Client: Which surface of the target does this minibinder cover?

Consultant: It covers a largely hydrophobic helix on the ADF-H domain-containing protein from Schistosoma, along with charged residues beside it. Every rise, fall or lack of change in binding described here is estimated by computation rather than measured, as are the structures.

Client: Here is the target: MSSGIKPSAKCEATYKELKMDHCHRYILFKIVNNQIDVIKIAPRGETISQFQDEVMKHQHTGCYGVLDYECEGVKGSNLIYFSLVSDSAPLIARILHATTRMTLKSSFDGIKTDIEAHDINELMEKLKTSSATDKRKIR

And the starting binder: QRLSRRQQRRFVREYARVARRSGVRPTREEIREHIEIYNLDPDQIQRIAPAIIRELRRLRRRQ

Co-folded model of the target and the binder:
């Protein structure tokens, strides 16, 4: 463990629900009281705009997430792990975020894509680029 | 708390990467203050702080 901060049991449990039961669109995680905890479990009906608004609330303290991305015309699960912390966040927050992200990711088996972003626009662009690449491969 | 040598190397690398991205050149005192948040043994802080400075110099030289 690079930072000593550990995921709560809820982190792995909710991830397994998302992965196995396909019951959530995304899950958000955050460091709270020296532990990684679940802060949002989003239903599959949430829009991309609602996702963006929710994630943006946390960019100055940092957050992590798993997103079950659906690509139009492609069947199957596409699990994306992402992390977001703004470059305008305090240095210590950015260091804590960076040293903790791999610890959390190690709890999540089956992640296909890992996105590290430093603002909401970068995150959304990388999500769209990942989707566009998949469509081109399907052609 | 006590980090293994492998954990220390990873910590140093991640810290230096963030510092590099931020355009900052932290002093040893600033690094010590940031590291104290992790409740590390003072002896480990003494080793880690200079290692971060060396790693940051290495990253900037590769530009």
């Amino acid at each position: 463990m690079s930072s000593g901060i550990k995921p709560s049991a809820k982190c792995e449990a909710t991830y397994k629900e998302l992965k196995m039961d396909h019951c959530h669109r995304y899950i958000l995680f955050k460091i709270v009281n020296n532990q990684i905890d679940v802060i949002k479990i989003a239903p599959r009906g949430e829009t991309i705009s609602q996702f963006q608004d929710e994630v943006m609330k946390h960019q100055h303290t940092g957050c992590y997430g798993v997103l079950d991305y659906e690509c139009e015309g492609v069947k199957g699960s596409n699990l994306i792990y992402f992390s977001l912390v703004s470059d305008s966040a305090p240095l210590i927050a950015r260091i804590l975020h960076a040293t903790t992200r791999m610890t959390l990711k190690s709890s999540f088996d089956g992640i296909k894509t890992d996105i590290e972003a430093h603002d909401i626009n970068e995150l959304m662009e990388k999500l769209k680029t990942s989707s566009a690449t998949d469509k081109r491969k399907i052609r | 708390q006590r980090l293994s040598r492998r954990q220390q190397r990873r910590f140093v690398r991640e810290y230096a990467r963030v510092a590099r991205r931020s355009g900052v050149r932290p002093t040893r005192e600033e690094i010590r203050e940031h590291i104290e948040i992790y409740n590390l043994d003072p002896d480990q802080i003494q080793r880690i702080a200079p290692a971060i400075i060396r790693e940051l110099r290495r990253l900037r030289r590769r530009q």

The first candidate changes the binder's R to K at position 21, H to R at position 34 and I to L at position 37. R21 forms a salt bridge with target D87 and a hydrogen bond with target H118; the other two touch target I92. What happens?

Consultant: Computed binding goes down sharply. No reliable pose emerges, so the contacts cannot explain why.

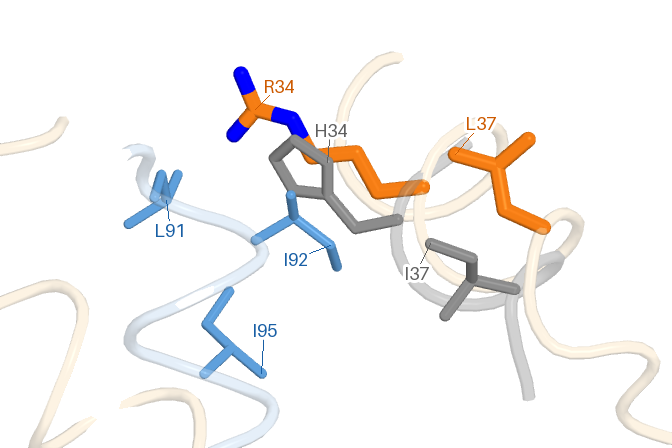
H to R at position 34 and I to L at position 37 are overlaid on the earlier pose, old side chains gray and new orange, with target L91, I92 and I95 blue. Each close-up shows one of several predicted models, with close polar atoms joined by dashes; a bond that most other predictions lack is treated as absent in the text.

Client: From the start again, what about L to F at position 3, R to F at position 10 and S to G at position 22? Only S22 has a steady contact, hydrogen bonding to target R94.

Consultant: Predicted affinity increases, making this the best design so far. Both phenylalanines rest against target M1. G22 only grazes target R94, but the binder's V18 backbone now hydrogen bonds to that arginine, and its P26 meets target L91. Added hydrophobic contact may help, though no substitution is isolated.

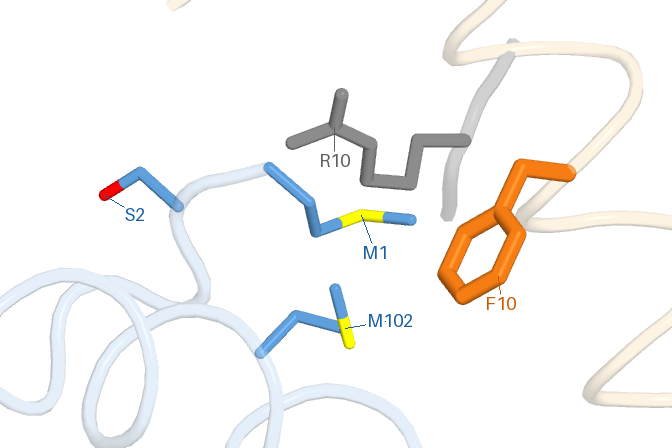
R to F at position 10 is shown with target M1, S2 and M102.

Client: Building on that, take F to L at position 3 and R to N at position 17. F3 touches target M1, and R17 pairs with target E116.

Consultant: There is a large decrease in predicted affinity. Neither new residue holds a contact. Asparagine is short and uncharged, so the lost salt bridge plausibly matters, as may the lost ring.

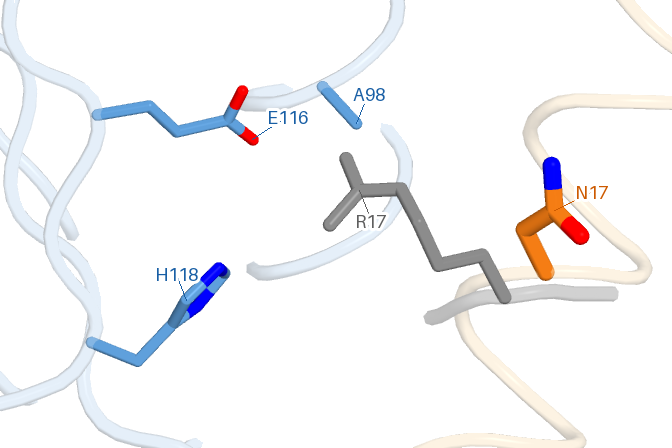
R to N at position 17 is shown with target A98, E116 and H118.

Client: And H to I at position 34 with Y to I at position 38, in the second helix? H34 lies against target L91 and I92; Y38 touches target S3 and L96 and hydrogen bonds to target T99.

Consultant: Computed binding goes far down. Binder I34 adds target I95, but I38 barely reaches target L96, and binder F10, V18 and P26 lose contacts. Two beta-branched replacements may shift how the binder sits.

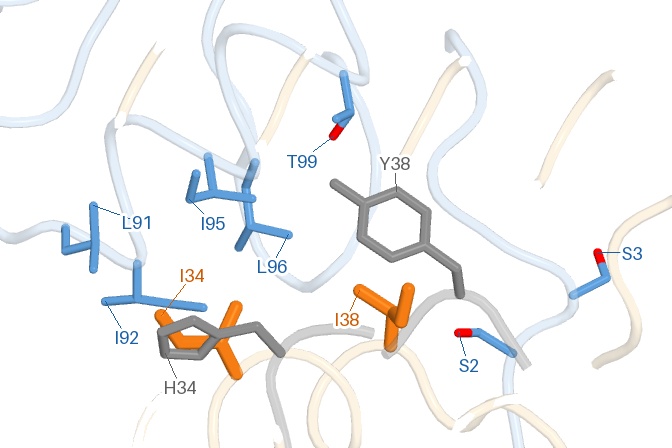
H to I at position 34 and Y to I at position 38 appear with target L91, I92, I95 and L96.

Client: What of F to W at position 11, V to W at position 18 and R to N at position 21? In this first helix, F11 touches target T99, V18 target R94 and I95, and R21 target D87, H118 and E122.

Consultant: Predicted affinity decreases steeply, with no dependable pose. Perhaps the tryptophans are too bulky, and asparagine cannot replace arginine's salt bridges.

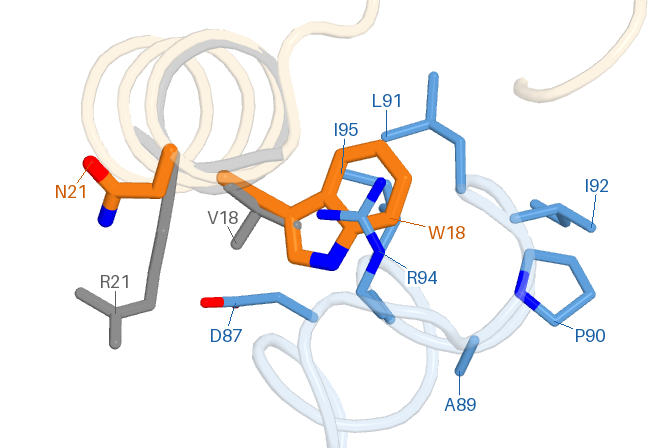
V to W at position 18 and R to N at position 21 are overlaid on the earlier pose near target D87, R94 and I95.

Client: How about R to A at position 6 and V to D at position 24? R6 has no steady partner, while V24, in a loop, brushes target L91 and R94.

Consultant: Computed binding goes up greatly, and both substitutions are kept. D24 sits against target L91 and forms a salt bridge with target R94. Since A6 makes no contact, that charge pairing is the likelier cause.

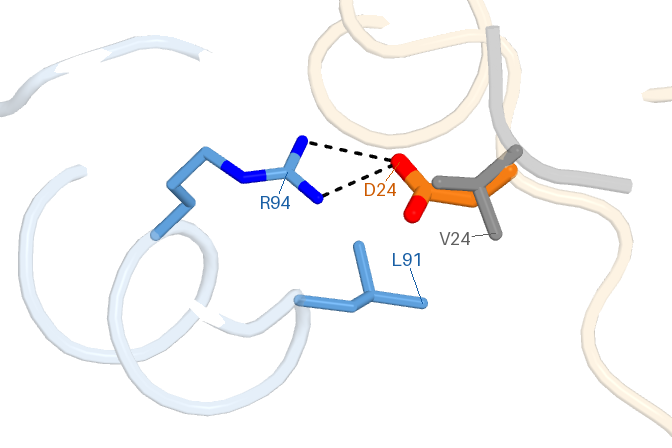
V to D at position 24 is shown with target L91 and R94.

Client: Next is Q to E at position 8 with Y to V at position 38. Q8 has no lasting contact; Y38 touches target S3, L96 and T99.

Consultant: Predicted affinity is about level, so neither is adopted. E8 stays free, and V38 keeps only target S3, whose backbone gains a hydrogen bond from binder Q1. The tyrosine's hydrogen bond to target T99 seems dispensable.

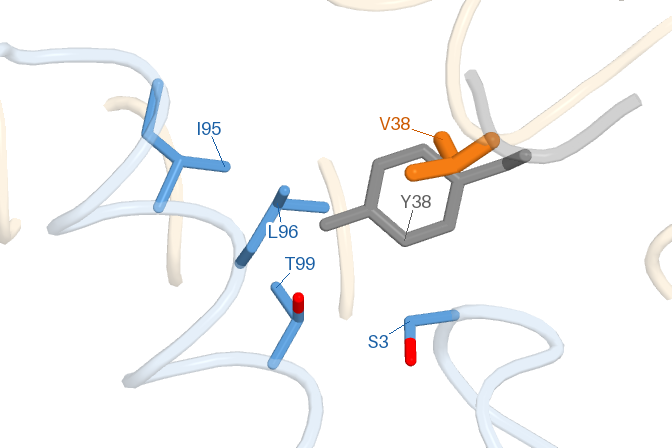
Y to V at position 38 is shown with target S3, L96 and T99.

Client: Suppose Y to V at position 38 comes instead with R to E at position 32, which has no target partner?

Consultant: Computed binding hardly moves, leaving the best design so far unchanged. E32 makes no contact, V38 skims target S3 and L96, and binder E14 meets target T99, possibly compensating for the ring.

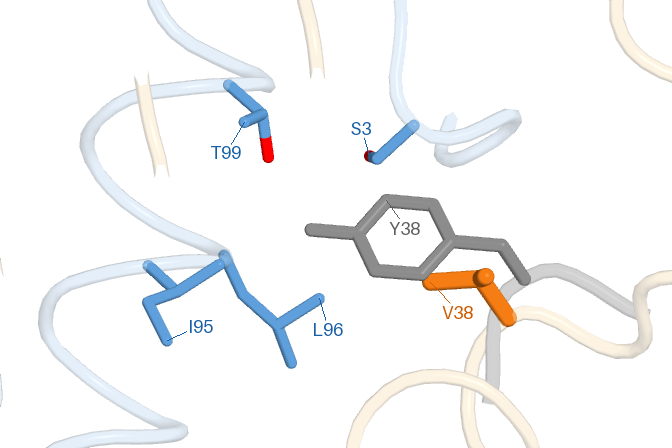
Target S3, I95, L96 and T99 accompany Y to V at position 38.

Client: And Y to V at position 38 with D to A at position 41, a loop residue without steady contact?

Consultant: Again predicted affinity holds steady, and neither is kept. A41 stays unengaged. Binder Q1 and F3 reach target S3, and E14 reaches target T99, perhaps offsetting the valine's lighter touch.

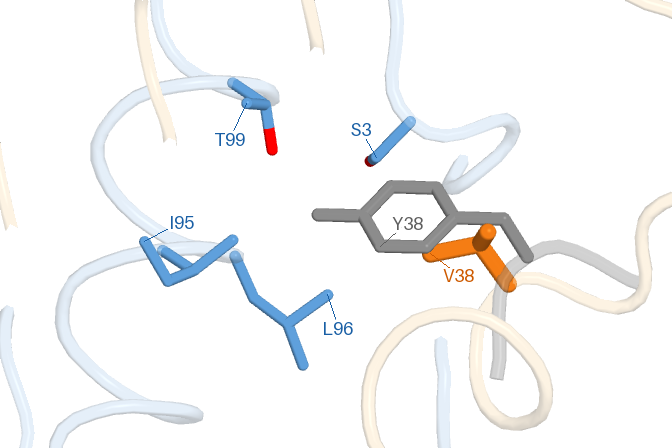
Y to V at position 38 appears beside target S3, L96 and T99.

Client: Consider F to Y at position 11 and D to G at position 24. F11 lies on target I95 and T99, and D24 engages target L91 and R94.

Consultant: Computed binding goes down heavily. Y11 scarcely reaches the phenylalanine's partners, and G24 loses the salt bridge. The hydroxyl may fit poorly, and glycine may loosen the loop as well as removing its charge.

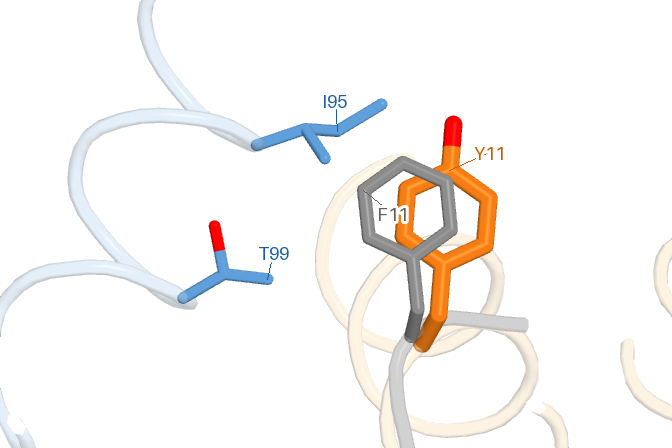
F to Y at position 11 is shown with target I95 and T99.

Client: What about V to Y at position 18 and D to Y at position 24? Both old residues contact target R94, with V18 also on target I95 and D24 on target L91.

Consultant: Predicted affinity decreases greatly, and the binder has no trustworthy placement. Two large rings probably crowd target R94, which also loses its acidic partner.

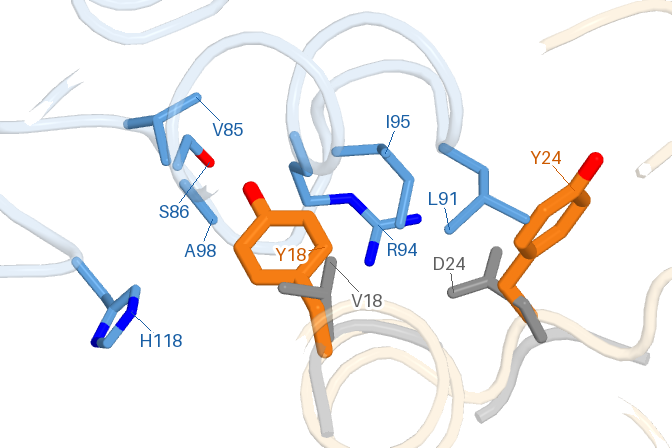
V to Y at position 18 and D to Y at position 24 are overlaid on the earlier pose near target L91, R94 and I95.

Client: Take I to L at position 35 with Y to V at position 38. I35 has no steady contact; Y38 still touches target S3, L96 and T99.

Consultant: Computed binding goes up, giving a new best design so far. L35 stays off the target, and V38 skims target S3 and L96. Binder Q1, F3 and E14 gain contacts, but they also did in a neutral candidate, so contacts don't explain the rise. Leucine may favor the helix, alone or together with the valine.

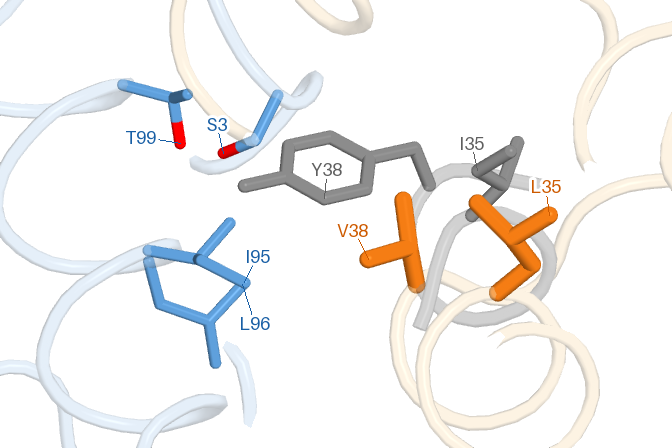
Y to V at position 38 and I to L at position 35 appear with target S3, L96 and T99.

Client: From there, what of V to Q at position 18, R to A at position 21 and D to E at position 24? V18 touches target R94 and I95, R21 target D87 and H118, and D24 target L91 and R94.

Consultant: Predicted affinity decreases. Q18 and E24 retain those partners, salt bridge included, whereas A21 holds none. Losing arginine's reach and charge is the likeliest cause.

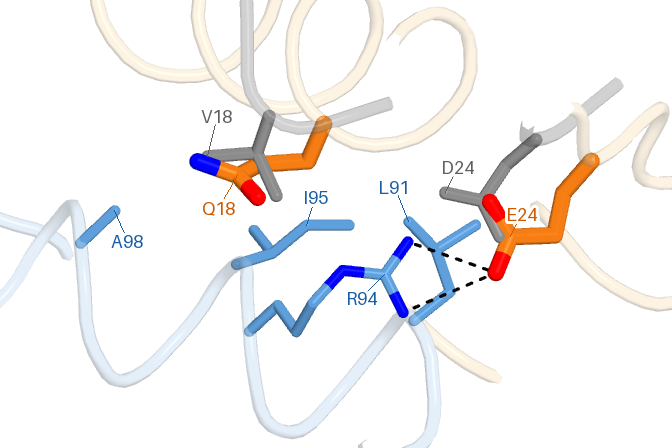
V to Q at position 18 and D to E at position 24 appear with target L91, R94 and I95.

Client: And F to V at position 10, E to I at position 14 and Y to L at position 15? F10 touches target S2 and T99, E14 target T99, and Y15 target L91 and I95.

Consultant: This sends computed binding far down. V10 disengages, I14 only grazes target A98, and L15 keeps just target I95. Smaller aliphatic side chains apparently cannot cover what the rings do.

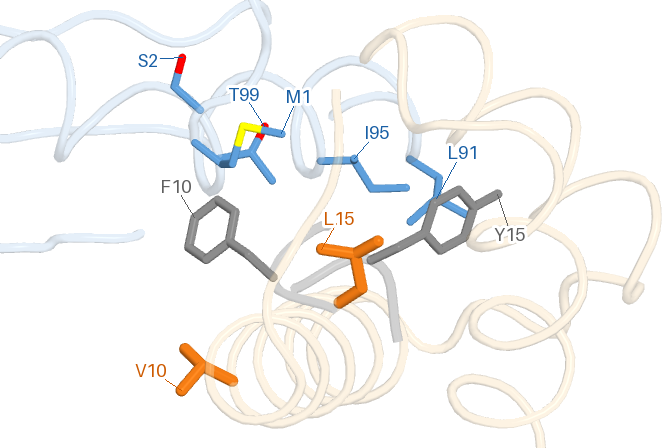
Y to L at position 15 and F to V at position 10 appear with target S2, L91, I95 and T99.

Client: How about Q to E at position 7 and I to T at position 48? Q7 brushes target M1 and S2; I48, in the third helix, has no target contact.

Consultant: Predicted affinity is essentially unchanged, and neither is retained. E7 brushes target M1 and T48 stays clear, suggesting both positions are peripheral.

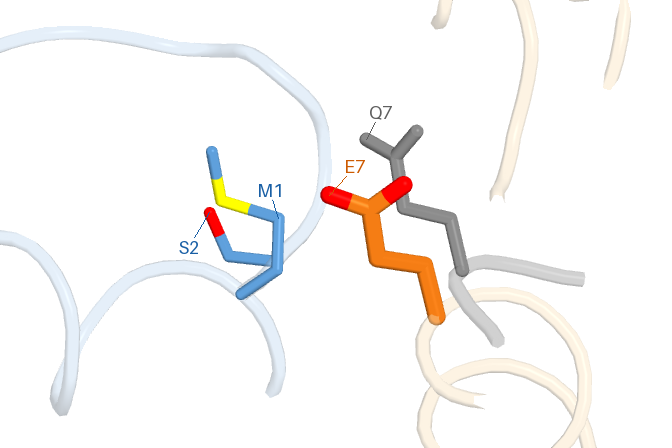
Q to E at position 7 is shown with target M1 and S2.

Client: What about F to M at position 11 and Y to F at position 15? Both old rings touch target I95, with F11 also on target T99 and Y15 on target L91.

Consultant: Computed binding goes down. M11 loses target I95, while F15 and binder A19 lose target L91. The ring at 11 and the hydroxyl at 15 may each help seat the helix.

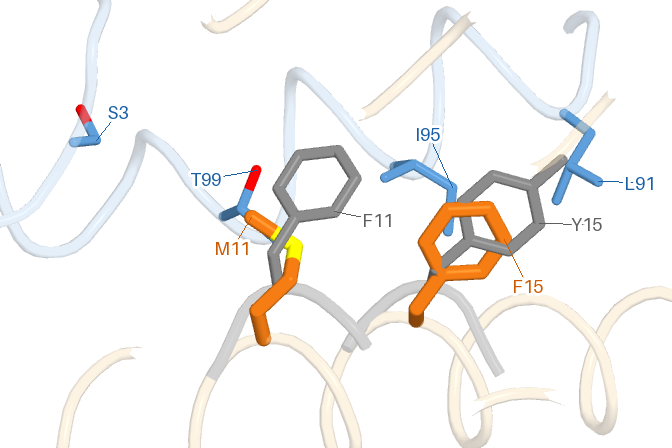
F to M at position 11 and Y to F at position 15 appear with target L91, I95 and T99.

Client: Which design comes out best overall?

Consultant: The one carrying F3, A6, F10, G22, D24, L35 and V38, with predicted affinity far above the start: QRFSRAQQRFFVREYARVARRGGDRPTREEIREHLEIVNLDPDQIQRIAPAIIRELRRLRRRQ

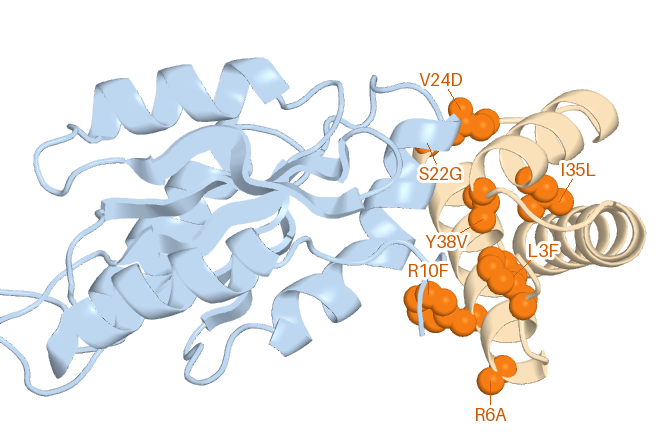
The final complex shows the target pale blue, the binder pale orange and substituted side chains as orange spheres.

Client: So what does this target want from a binder?

Consultant: The predictions favor a hydrophobic center with matched charges around it. Aromatic binder residues F10, F11 and Y15 cover target L91, I95 and T99, compact V18 fits against target R94 and I95, and H34 and I37 meet target I92. Binder F3 reaches the target's N-terminus, while position 38 needs no ring.

They also favor an acid at 24 facing target R94, arginine at 21 facing target D87 and H118, and possibly arginine at 17. These preferences are inferred from combined substitutions, but they argue against bulky rings at 18, shrinking the first helix's aromatics, or removing those charges.